Interviewer: The target is a DUF4176 domain-containing protein from Bacillota: MWNGLLPVGSIVMLEGGNERLMIIGNCIVKEADHSKIFDYAGCLFPTGYKDADHIYMFNREKISRVYCVGYLDDEADGWLDKMEDNLKGLRDGTIKVDL

The starting nanobody, numbered sequentially along its chain, is: QVQLQESGGGLVQPGGSLRLSCAASGRTSSNGTAGWFRQAPGKGREFVASIIWPIGATDYTDSVKGRFTISRDNAKNTMYLQMNNLKPEDTATYYCARSKDAFDGLSADEYDHWGQGTQVTVSS

A model of the two together, with the target as the first chain:
């Protein structure tokens, strides 16, 4: 189980899975169910993003292996810190979905 | 447009095995989530297992871990539940379910399509 948010560009495998995913987004709120919040959106690696029908939404608890951590600099770290705060607020009800 | 048909249920003795199948007809999305739920008389539907295709990622309720295995044949658009070391508490009607979204499918509310159910009875 990976406790911190991984940056976009990280490459992971999910529990039981047989395909690598590249993380392309953090802090995902499913529009049809405002009570469903995911740490990540990902796409197949190495093929990359195609469209919304090829996106996978998952939480950090599902990650079984990290192959590569995405590029990190001060700006990326700041973004991840902000997204951690947003996830906490969304899950405990202190902030609302802005979609 | 998507129709789901379960098969493979039956009567078995404790410790026995069954393999459930869920054949899907209609359009196959490029990814999605499929799951098995079960319902014993007088109880609500309980999550059993889920699989995200085509990547194969899985989840299981604690009481079936190590005994049940979910799998999917992407080419045949068919999902399976291999049930080993069956116990009387596994007795229930088993339902397959499917969502067009690819996510961890632990709640029945997340599924768009349901099969009719197949009975599994584990009795000495």

Designer: None of these binders has been made or tested; all structures and binding effects are predictions.

Interviewer: Suppose the binder takes I55V and D104N. Is that an upgrade?

Designer: No, a large predicted downgrade. Binder I55, in CDR2, rests against target E19, L21 and Y56 and shares a backbone hydrogen bond with N18. Binder D104, in CDR3, only grazes the target. The mutant has no reliable binding pose. Valine may be too short, but its effect cannot be separated from the lost charge at 104.

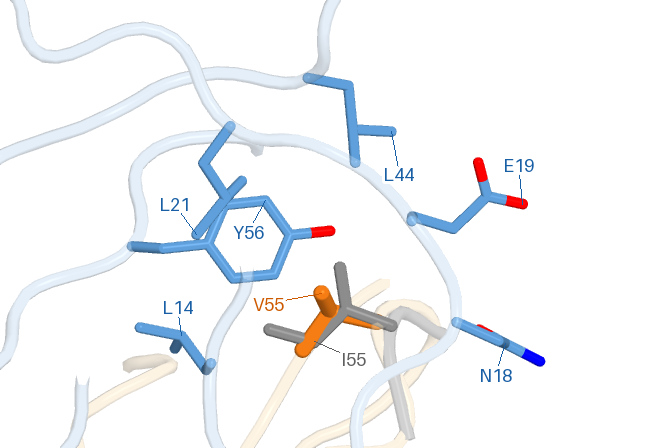
Binder I55V beside target E19, L21 and Y56, with the old side chain gray, the new one orange and target residues blue. Each close-up shows one of several predicted models, with close polar atoms joined by dashes; some don't hold up in repeat predictions, and the text doesn't count them.

Interviewer: True or false: I55Y changes binding very little.

Designer: False; predicted binding deteriorates sharply, and no convincing complex forms. Tyrosine's rigid ring is probably too bulky for the space isoleucine fills.

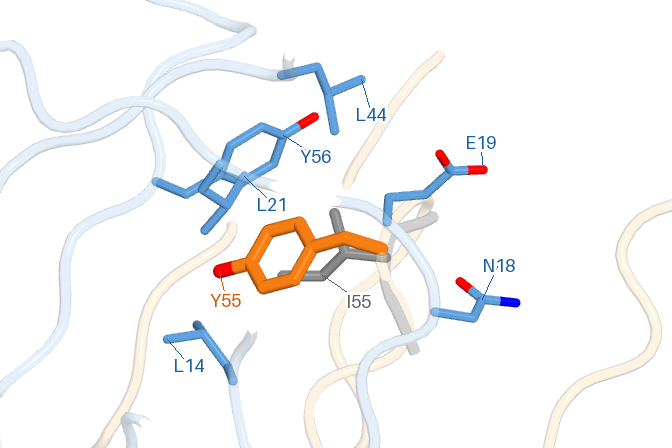
Binder I55Y near target N18, E19, L21 and Y56.

Interviewer: Is the F103P mutant a better binder than the starting design?

Designer: No, it is predicted to be far poorer. Binder F103, in CDR3, lies against target F38 and M57; with proline, the binder's placement becomes uncertain. Proline removes the aromatic ring and may distort the neighboring backbone, where binder A102 hydrogen-bonds to target M57.

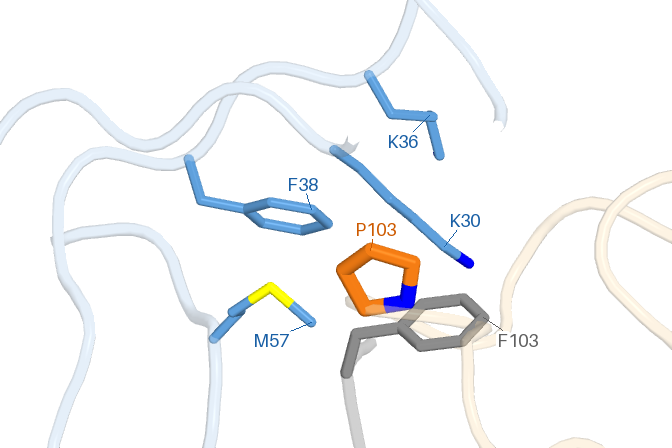
Binder F103P, overlaid on the earlier pose, near target F38 and M57.

Interviewer: How does T58N look for binding?

Designer: Promising: predicted binding improves, making this the current lead. This CDR2 position keeps its backbone hydrogen bond with target E15 but loses the one to K62, while binder P54 loses contact with target Y56. Those changes do not explain the gain.

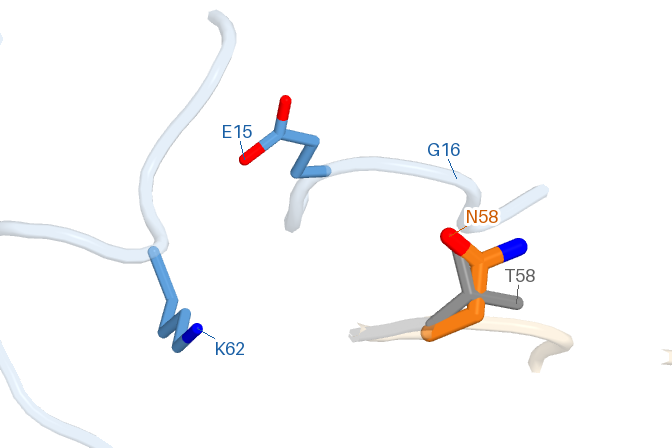
Binder T58N beside target E15, G16 and K62.

Interviewer: Tell me what A102L does to affinity.

Designer: It lowers predicted affinity, so the lead stands. Leucine keeps the backbone bond with target M57 and extends alanine's contact with Y56 to target H54 and I55. Meanwhile, in CDR1, binder S30 stops leaning on target H54, and N31 trades its contacts with target I55 and Y56 for a hydrogen bond to H54. Leucine may be crowding that loop.

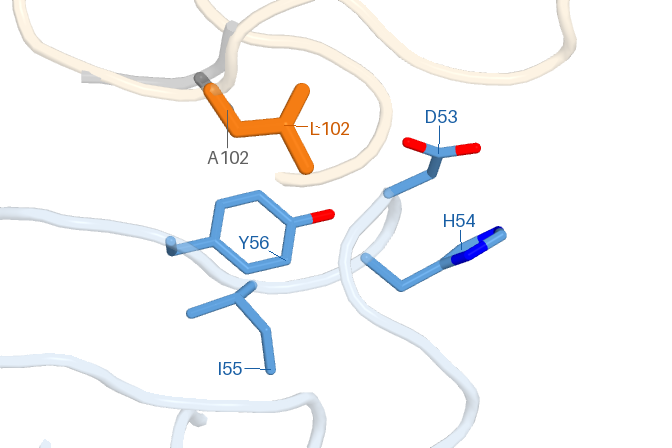
Binder A102L beside target D53, H54, I55 and Y56.

Interviewer: Where does G56R land relative to the current lead?

Designer: Far below it in predicted binding. This CDR2 glycine just brushes target G16, G17 and N18, and arginine leaves no dependable pose. There may be no room for a long side chain, or the loop may need glycine's backbone freedom.

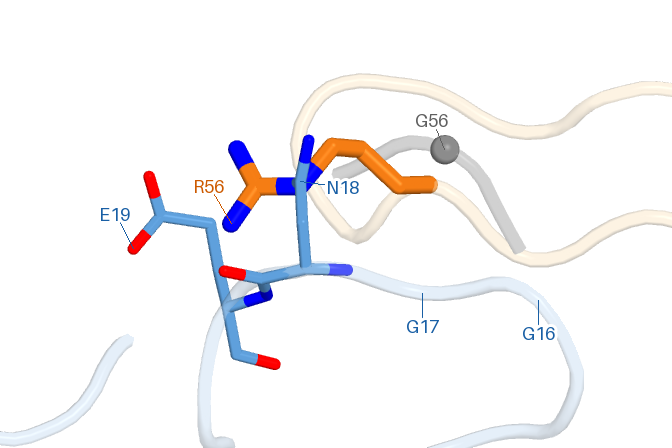
Binder G56R, overlaid on the earlier pose, near target G16, G17 and N18.

Interviewer: Suppose E110D goes in. Would that be an upgrade?

Designer: Yes, a predicted upgrade, and it joins T58N in the lead. In the previous lead, this CDR3 glutamate simply rests against target K36. Aspartate forms a salt bridge with that lysine, probably because the shorter chain places the charge better. Binder P54 also regains contact with target Y56, and binder I55 with target L21.

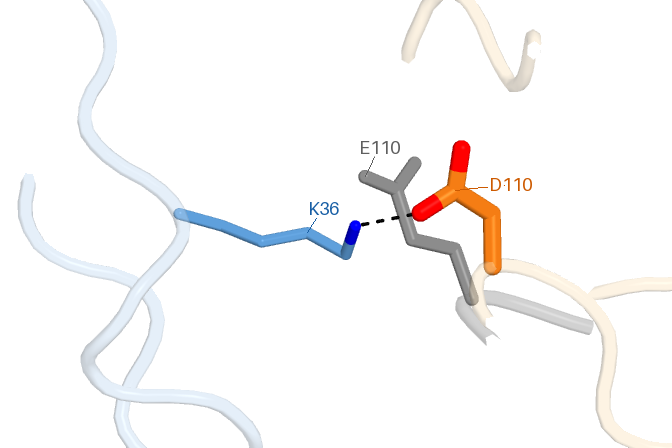
Binder E110D beside target K36.

Interviewer: True or false: on this new lead, I55Y makes little difference.

Designer: False; computed binding again falls steeply. Isoleucine's fit against target E19, L21 and Y56 gives way to an uncertain pose, reinforcing the suspicion that the ring does not fit.

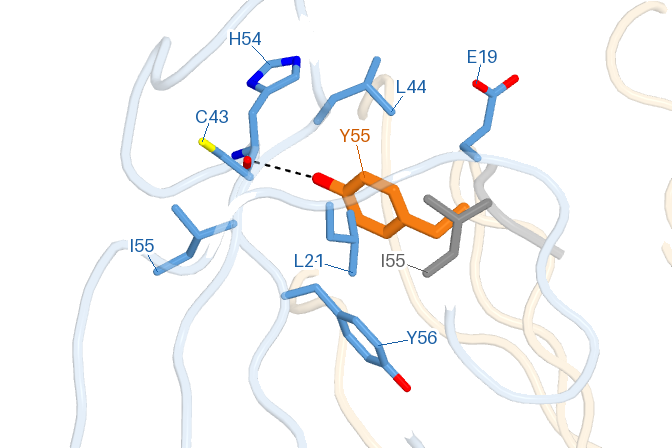
Binder I55Y near target E19, L21, L44 and Y56.

Interviewer: Does N31F make a better binder than the current lead?

Designer: No, a poorer one, as modelled. Binder N31 hydrogen-bonds to the backbone of target D53 and I55. Phenylalanine touches the whole stretch from D53 to Y56 but cannot make those bonds, which appear to matter more than added surface.

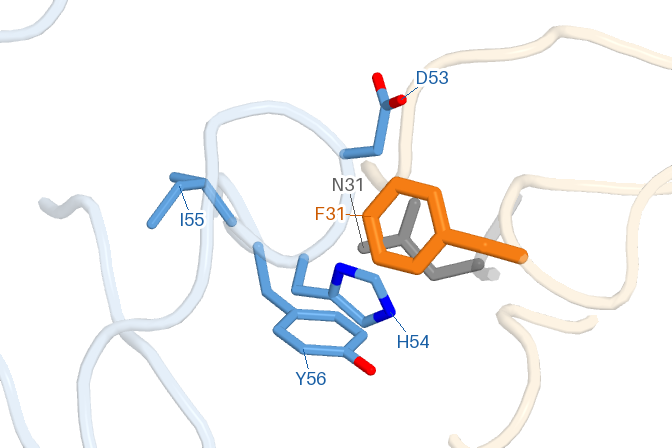
Binder N31F beside target D53, H54, I55 and Y56.

Interviewer: How do P54S and D101E look together?

Designer: Poor; predicted binding deteriorates. In CDR2, serine replaces proline's packing against target Y56 with a hydrogen bond. In CDR3, glutamate keeps the salt bridge to target K30 but no longer nestles against it. Binder N31 also loses its bond to target I55. Either mutation could be responsible.

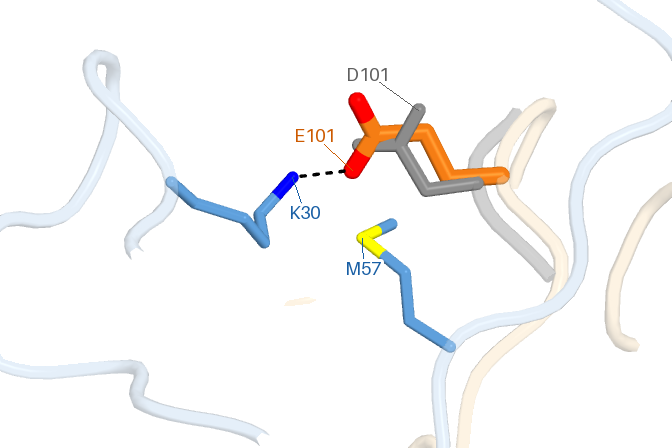
Binder D101E near target K30 and M57.

Interviewer: Tell me what D59K does to affinity.

Designer: It greatly lowers predicted affinity. Binder D59, in CDR2, forms a salt bridge with target K62, and the mutant finds no trustworthy pose. Reversing the charge likely turns attraction into repulsion.

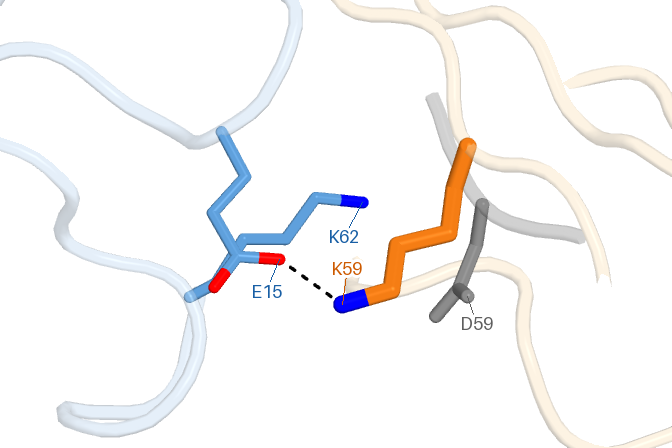
Binder D59K near target E15 and K62.

Interviewer: Where does F103Y land relative to the lead?

Designer: About on par in the predictions, so it is not kept. The ring still lies against target F38 and M57, exchanging contact with K30 for K36. The added hydroxyl seems tolerated.

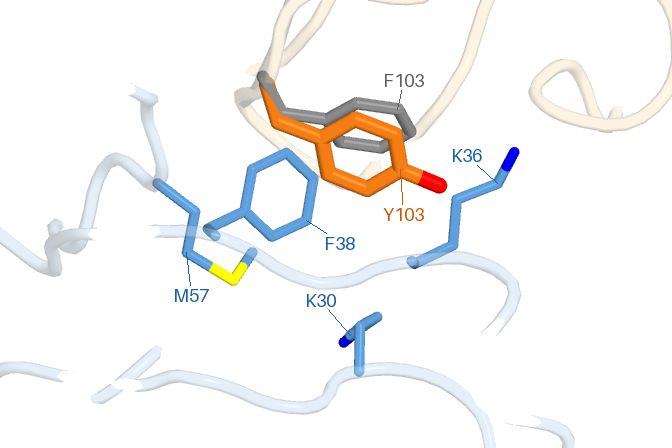
Binder F103Y among target K30, K36, F38 and M57.

Interviewer: Suppose the mutation is N31M. An upgrade?

Designer: No, a predicted downgrade. Methionine covers target D53 through Y56 but, like phenylalanine, gives up asparagine's hydrogen bonds to the target backbone. Flexible and rigid hydrophobic groups both do worse, suggesting that the polar amide matters.

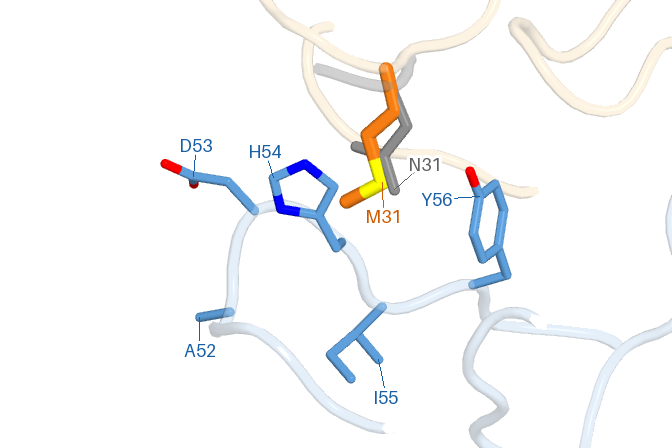
Binder N31M near target D53, H54, I55 and Y56.

Interviewer: True or false: P54S with F103Y changes binding very little.

Designer: False; modelled binding deteriorates. Tyrosine keeps the contacts with target F38 and M57, serine again swaps packing for a hydrogen bond at target Y56, and binder N31 again loses its bond to target I55. Since F103Y alone is about neutral, P54S is the likelier cause, perhaps through lost packing or loop rigidity.

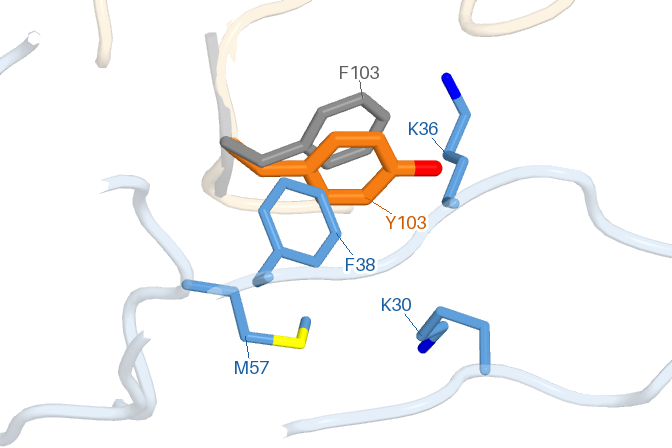
Binder F103Y beside target K30, K36, F38 and M57.

Interviewer: Is the mutant with S30R and P54R a better binder than the lead?

Designer: No, it is expected to bind far more poorly. Binder S30 touches and hydrogen-bonds to target H54, whereas arginine there finds no stable partner. Binder R54 forms a salt bridge with target E19 and lies against L44 and Y56, while binder N31 rearranges its contacts. Neither mutation can be singled out, but a new salt bridge evidently guarantees nothing.

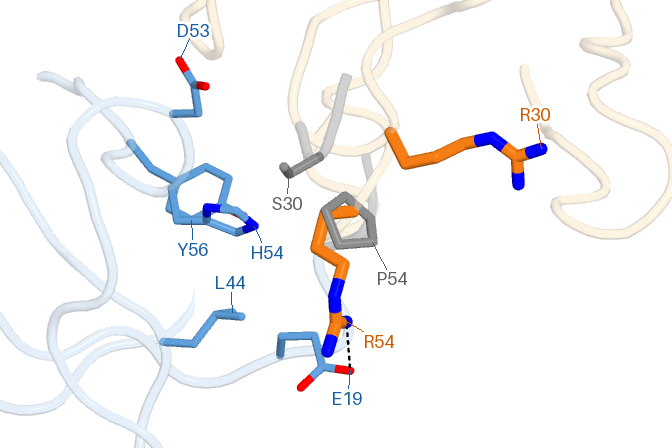
Binder P54R and S30R near target E19, L44, H54 and Y56.

Interviewer: How do A102L and F103Y look together?

Designer: Promising: predicted binding improves, and both enter the lead. Leucine adds target H54 and I55 to its contacts, while tyrosine adds K36 and retains K30, F38 and M57. Binder S30 and N31 again give up some contacts. A102L alone does worse on the lead lacking E110D, and F103Y alone is neutral, so the gain may depend on their pairing or on D110. The contacts do not settle which.

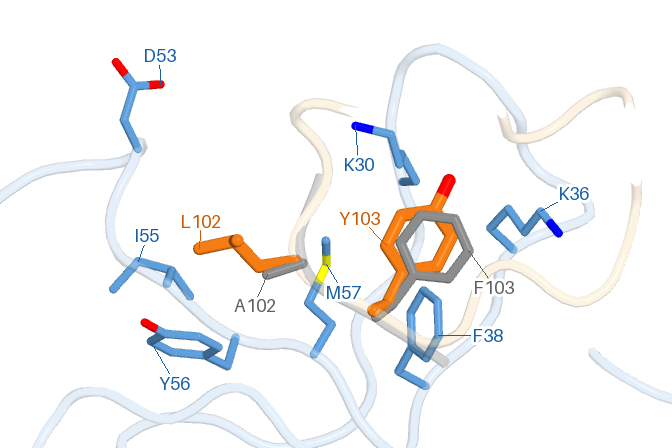
Binder F103Y and A102L near target K30, K36, F38, I55, Y56 and M57.

Interviewer: Which design is best overall?

Designer: The one carrying T58N, A102L, F103Y and E110D, predicted to bind far better than the start, with a confidently modelled interface: QVQLQESGGGLVQPGGSLRLSCAASGRTSSNGTAGWFRQAPGKGREFVASIIWPIGANDYTDSVKGRFTISRDNAKNTMYLQMNNLKPEDTATYYCARSKDLYDGLSADDYDHWGQGTQVTVSS

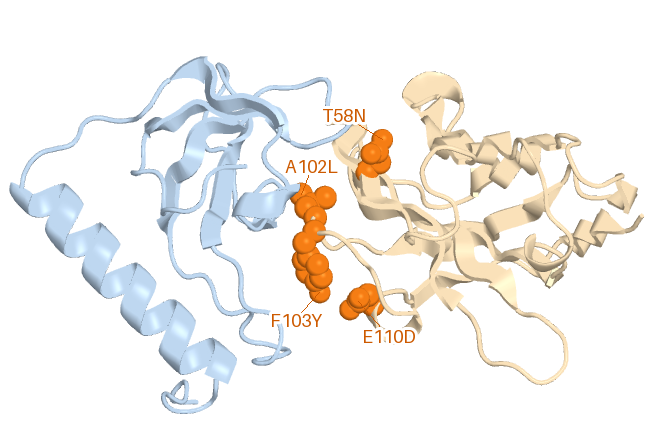
The final complex, with the target pale blue, the binder pale orange and the side chains changed from the start as orange spheres.

Interviewer: What does this target want from a binder?

Designer: The predictions favor acidic side chains facing its lysines: binder D101 at target K30, D110 at K36, and D59 and D104 at K62. They also favor well-fitted hydrophobic packing, with binder I55 against target L21 and Y56 and an aromatic ring at 103 against target F38 and M57. Leucine at 102 appears in an improved design only alongside Y103 and D110.

Backbone hydrogen bonds join binder 55, 58 and 102 to target N18, E15 and M57, respectively. Asparagine is favored at binder 58, and also at 31, where it bonds to the target backbone. Proline at 54 and glycine at 56 look worth keeping. The predictions argue against tyrosine at binder 55, proline at 103, hydrophobic replacements at 31 and a positive charge at 59.